Student: An isoleucine on a strand of the target, a Drosophila protein with a carboxypeptidase activation peptide domain, lies beneath the starting nanobody's CDR3 loop. Both chains are numbered sequentially, without an antibody scheme.

Target: MRFVFVIILLTVQYTASIPNGFQKPTRYDNFPVYKVYITNPEQRNIINSLLNNTNMYNLWHNGQREMHIMVNPKELQNFKRIVKQEGWLIELLIPNVQAYVVV

Nanobody: QVQLQESGGGLVQAGGSLRLSCAASGRTDSLYTMGWFRQAPGKEREFVAAIKLSGGTTNYADSVKGRFTISRDNAKNTVYLQMNSLKPEDTAVYYCAALEWLSRVGVQLYWGQGTQVTVSS

A model of the two together, with the target as the first chain:
């Protein structure tokens, strides 16, 4: 619920909200949000290094056992490479953030 | 679609050993990582161990390092968790997990049904 506050409103209002004064100062077309299971401190250090690139990575939740990270689609190939190389366990929470912020 | 079947759980005395197995079946070609989580009553599910299916790199939670060993058998699509020097604190339901990368954005984390491990003092 924390990171999905906007998302809940969007799914019901997908067609009704757009024509009537909707404002989208920032677009998130095809931006996924992933849950990353935190396994050790070295992994968290890598994630924090990625988050320094705020054009590519945005933190949505910072927990002891999991982090939720929005990834710019331009960065997805590199993110996938890192996940595979490091052996991280992840889940897809939101496939496309823009679909959930449109009201 | 991937199915995971755990086995090897049971009751064991402290200081004893158990070996858990997780067999993956279905379309396993796209699996990259398999691992184990556990959940004790009233606690959050926690990471135990993971192994990359290419190269075999392993990772362990600090609480199990030196006591647990994750391994795999390429021919059987099976991962094992060898649990030695078991403690009452290791009592939990142990879940197998496997990660598949489906598409540019799509991932699927598969979970087994869990196997109970009970360590008595």

What holds them together?

Tutor: That isoleucine is target I90, covered by binder L99, W101 and V107. The nanobody's framework rests against neighboring target Y37 and L89. All structures and binding outcomes here are computed estimates, and none has been measured. Each mutant carries swaps in the nanobody and is compared with the parent, the best design so far.

Student: What do L99->R and S103->R do in CDR3?

Tutor: They are predicted to destabilize the complex severely. L99 lay against target I90, while S103 only grazed target K80. The mutant has no reliable pose, but charge on a greasy patch, or beside a lysine, could be costly.

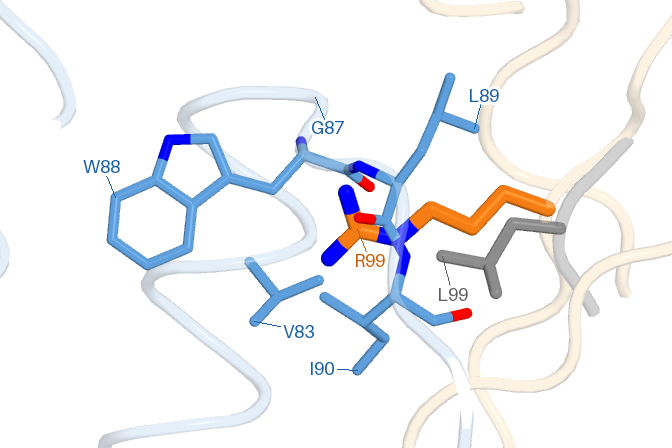
L99->R is overlaid on the parent's pose near target L89 and I90, with the old side chain gray, the new orange and target residues blue. Throughout, dashed lines are the polar contacts of just the one model drawn; a bond that most other predictions lack is treated as absent in the text.

Student: And R104->D with V107->F?

Tutor: Predicted affinity hardly moves. Position 104 lets go of target L76. The phenylalanine keeps target Y34 and I90 but trades E91 and L92 for helix residues F79, K80 and V83. Binder W101 loses target V83 and I90, so the ring may merely replace existing packing.

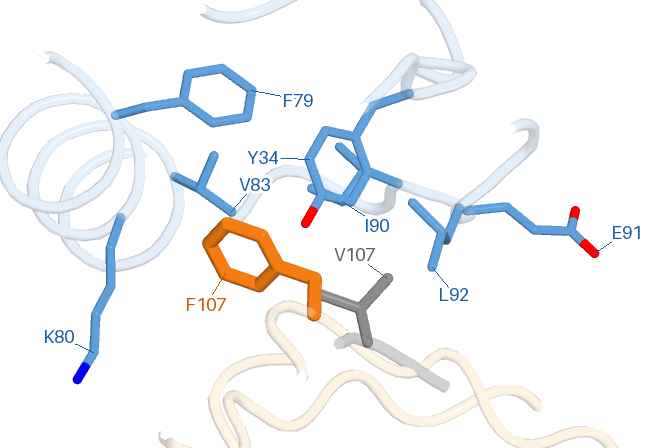
V107->F is shown with target Y34, F79, V83 and I90.

Student: How about V105->F and V107->Y?

Tutor: This mutant is predicted to bind far worse. V105 touched target P32 and made a backbone hydrogen bond to target Y34, beside V107. Two rings might crowd that spot, though no dependable pose emerges to show it.

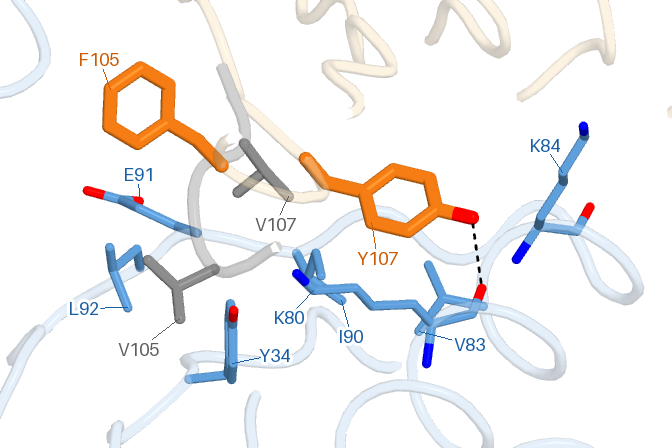
V107->Y and V105->F appear with target Y34, V83 and I90.

Student: What about Y32->Q in CDR1, with V105->S?

Tutor: Predicted affinity rises, and this becomes the parent. Glutamine still leans on target K84, without tyrosine's hydrogen bond, and serine keeps valine's contacts with target P32 and Y34. Polar side chains may suit these edges, but the contacts don't explain the gain.

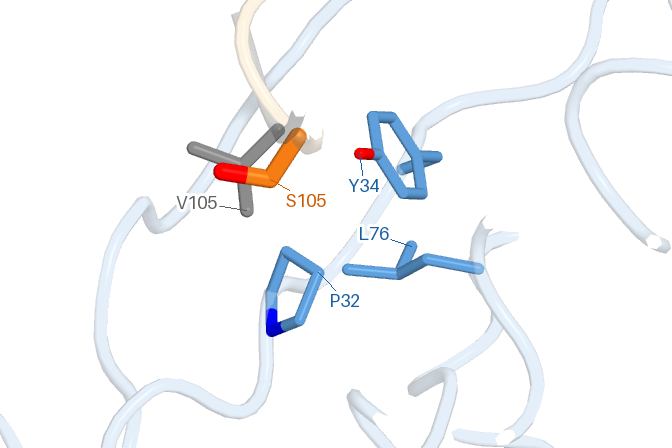
V105->S sits by target P32, Y34 and L76.

Student: Suppose this parent takes R104->D and V107->F.

Tutor: Again, predicted binding is about level. Position 104 loses target L76 and a hydrogen bond to the target P73 backbone. The ring keeps target I90 but leaves Y34, E91 and L92 for K80, V83 and K84, apparently an even trade.

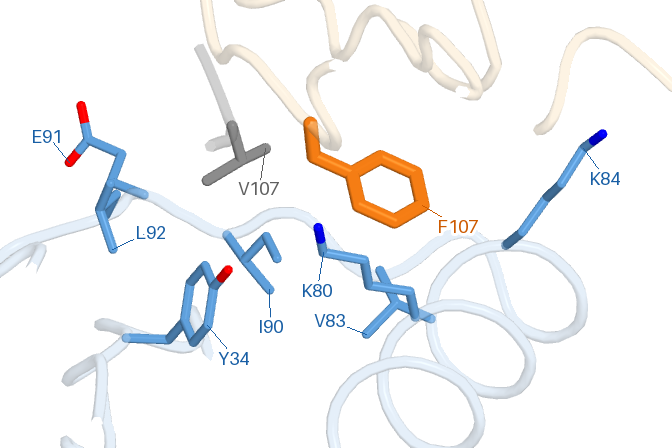
V107->F is drawn with target Y34, K80, V83, K84 and I90.

Student: Q32->E with S105->R?

Tutor: The modelled complex is about as stable as before. Glutamate adds a salt bridge to target K84, and arginine adds hydrogen bonds to target N30 and the P95 backbone. Such bonds may barely repay the cost of shedding water.

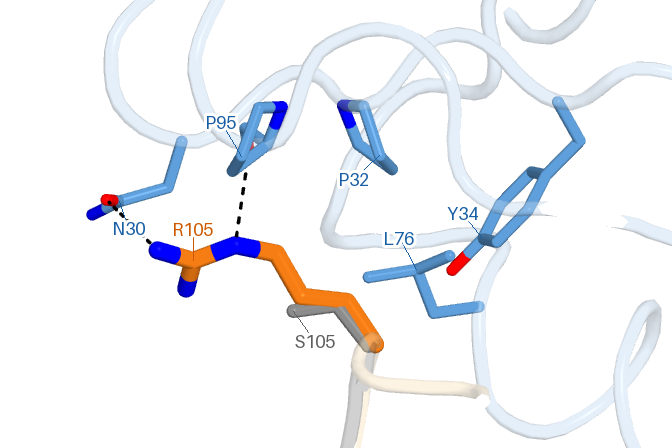
S105->R is pictured among target N30, P32, Y34, L76 and P95.

Student: What happens with R104->F and V107->Y?

Tutor: Predicted affinity falls sharply. F104 finds no lasting partner in place of target P73 and L76. Tyrosine leaves target Y34 and hydrogen-bonds to the target K80 backbone, while binder W101 loses target F79, V83 and I90. Displacing tryptophan could hurt, but similar losses were tolerated with F107, so that is an incomplete explanation.

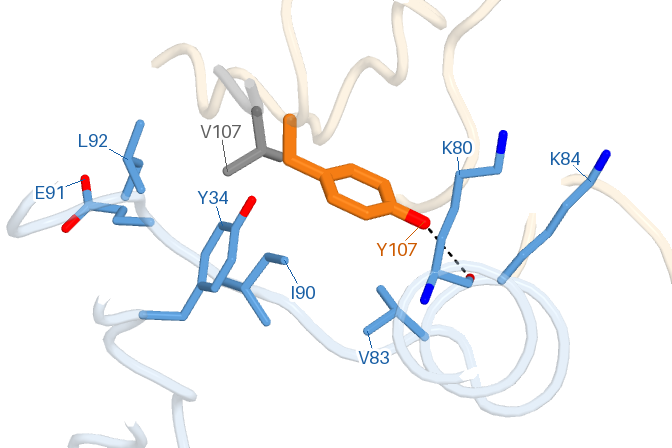
V107->Y is shown near target K80, V83 and I90.

Student: And S105->A with L109->K?

Tutor: They are predicted to destabilize the complex greatly, leaving no trustworthy pose. S105 touched target P32 and Y34, and L109 lay on target Y37 and E91. Alanine can still make a backbone bond, so I suspect the loss of leucine's nonpolar packing.

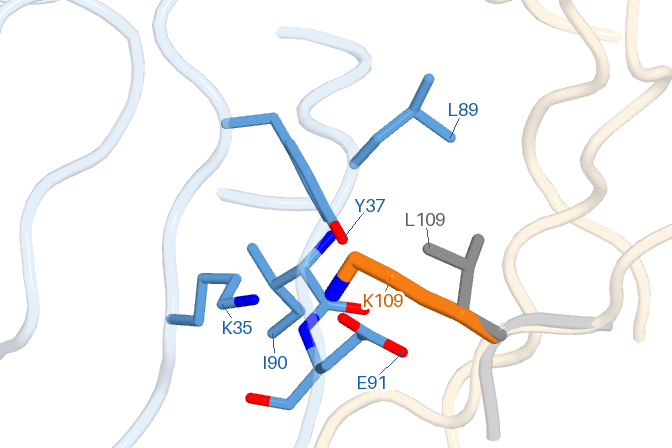
L109->K is overlaid on the parent's pose beside target Y37 and E91.

Student: What about two acids, R104->D and S105->D?

Tutor: The pair is predicted to stabilize the complex and is carried into the new parent. Position 104 releases target P73 and L76, position 105 releases target P32 and Y34, and neither aspartate keeps a steady contact. Binder W101 now reaches target L76. Perhaps a water-facing loop lets tryptophan settle, or negative charge suits the lysine-bearing helix.

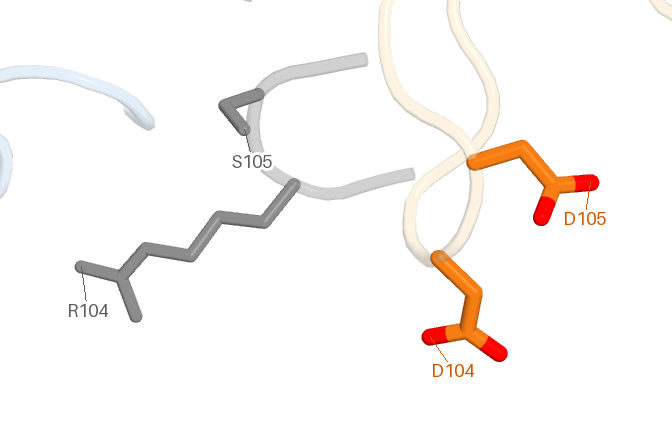
S105->D and R104->D are shown with the old binder laid onto the new pose and no target residue close enough to draw.

Student: G106->T with V107->F?

Tutor: Predicted affinity holds roughly steady. Neither residue at 106 engages the target consistently. Phenylalanine loses target L92 but keeps Y34 and I90, so the added bulk seems to buy little.

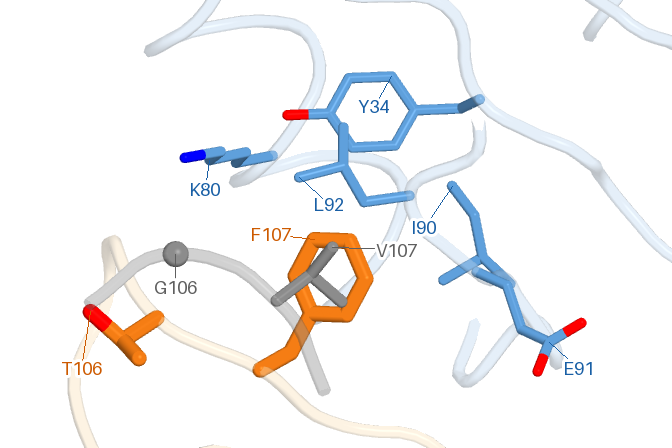
V107->F and G106->T appear with target Y34, I90 and L92.

Student: In CDR2, what do A50->F and N59->L do?

Tutor: The nanobody is predicted to bind much worse, and its pose becomes uncertain. A50 only brushed target L89, while N59 hydrogen-bonded to target T39 and N40. Leucine's side chain cannot make those bonds, and a rigid ring at 50 may not fit.

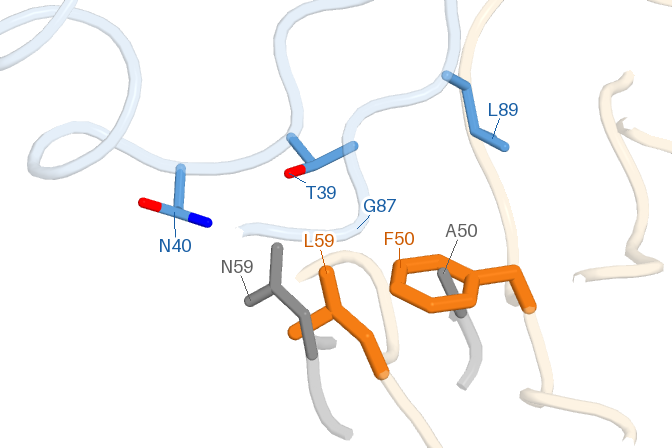
N59->L and A50->F are drawn with target T39, N40 and L89.

Student: And S30->G in CDR1, with L102->I?

Tutor: Predicted affinity falls. Position 30 has no steady contact either way, and 102 loses only a faint touch on target K80. Binder W101 slips off target Y34 and L76, possibly through altered loop shape.

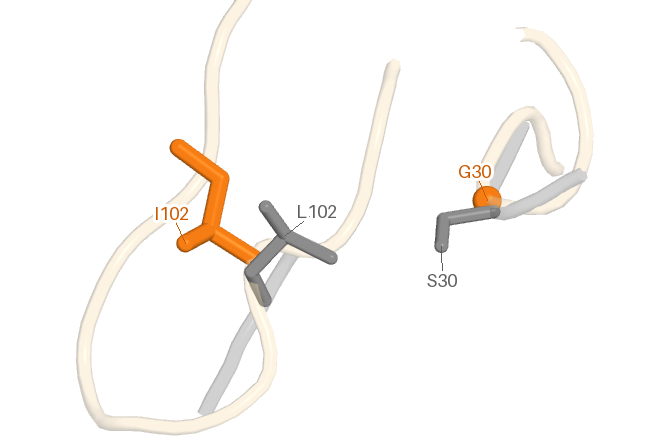
L102->I and S30->G are shown with no target residue near enough to draw.

Student: What if L102->I comes with D105->S?

Tutor: Predicted binding is essentially unchanged. Position 102 again leaves target K80, serine regains the backbone bond to target Y34, and binder W101 loses target L76. These changes may cancel, and aspartate at 105 seems dispensable here.

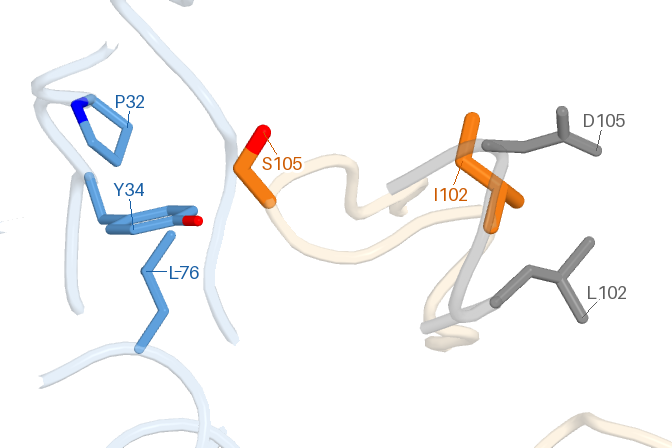
D105->S and L102->I appear with target P32, Y34 and L76, the old binder laid onto the new pose.

Student: A50->R with L102->E?

Tutor: They leave predicted stability about the same. Where alanine skimmed target L89, arginine hydrogen-bonds to the backbone of target E86 and G87. Glutamate, like leucine, scarcely reaches target K80. Position 50 evidently has room for a long, flexible side chain.

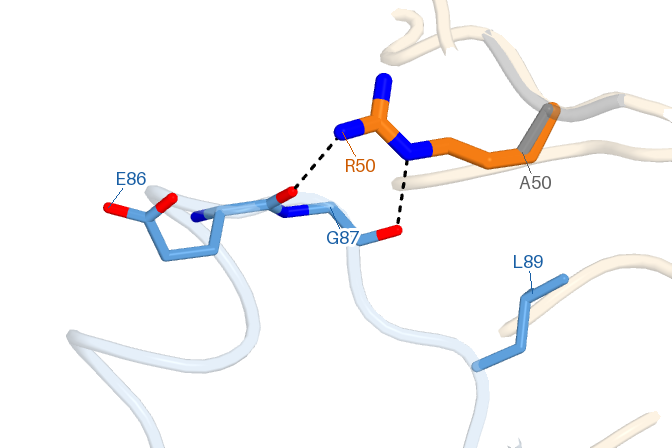
A50->R is pictured with target E86, G87 and L89.

Student: How do S103->E and V107->I fare?

Tutor: The mutant is predicted to bind worse. Glutamate loses serine's slight contact with target K80. Isoleucine keeps target I90 but exchanges Y34 and L92 for K80, and binder W101 also leaves target Y34. Uncovering that tyrosine may contribute.

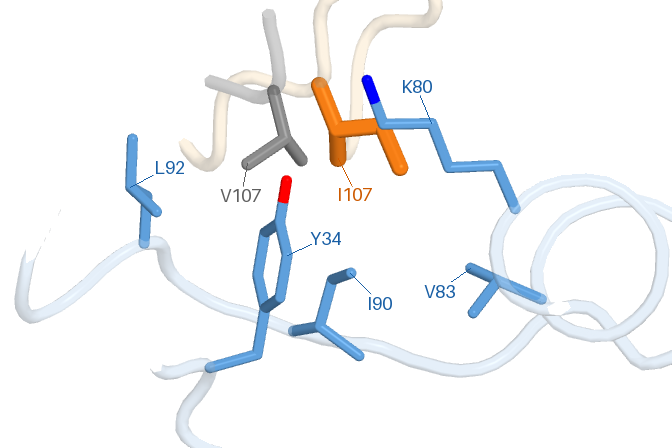
V107->I is shown among target Y34, K80, I90 and L92.

Student: And Q32->Y with D105->V?

Tutor: Restoring these starting residues is predicted to destabilize the complex. Tyrosine rests on target K84 as glutamine did. Valine gains target P32, L76 and the backbone bond to Y34, but binder W101 loses target Y34 and L76, suggesting that they compete for this surface.

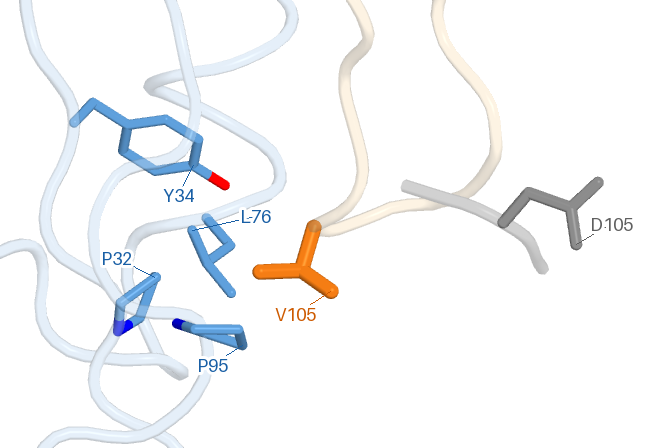
D105->V is drawn with target P32, Y34 and L76, the old binder laid onto the new pose.

Student: Which design comes out best?

Tutor: The one carrying Y32->Q, R104->D and V105->D, reached through serine at 105. It is predicted to bind far better than the start, with a confidently modelled interface.

Final sequence: QVQLQESGGGLVQAGGSLRLSCAASGRTDSLQTMGWFRQAPGKEREFVAAIKLSGGTTNYADSVKGRFTISRDNAKNTVYLQMNSLKPEDTAVYYCAALEWLSDDGVQLYWGQGTQVTVSS

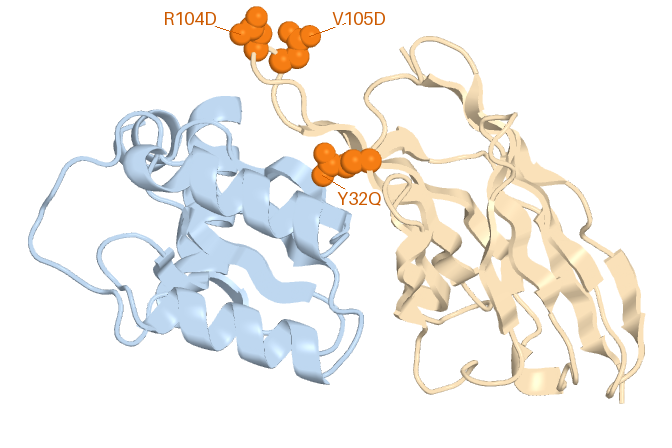
The final complex has the target pale blue, the binder pale orange and side chains differing from the start as orange spheres.

Student: So what does this target want?

Tutor: The predictions favor nonpolar cover between its helix and strands. Binder W101 spans target Y34, L76, F79, K80, V83 and I90, supported by L99 and a compact V107. Binder F37, L109 and W111 cover target Y37. Around that core, they favor polar side chains: N59 bonding to target T39 and N40, E44 and E46 pairing with target R65, Q32 beside target K84, and small, water-facing residues at 104 and 105.

They argue against positive charge at 99 or 109, tyrosine at 107, and greasy replacements at 50 and 59. Since swaps always come in pairs, each warning is an inference, and added contacts alone are no guarantee of better predicted binding.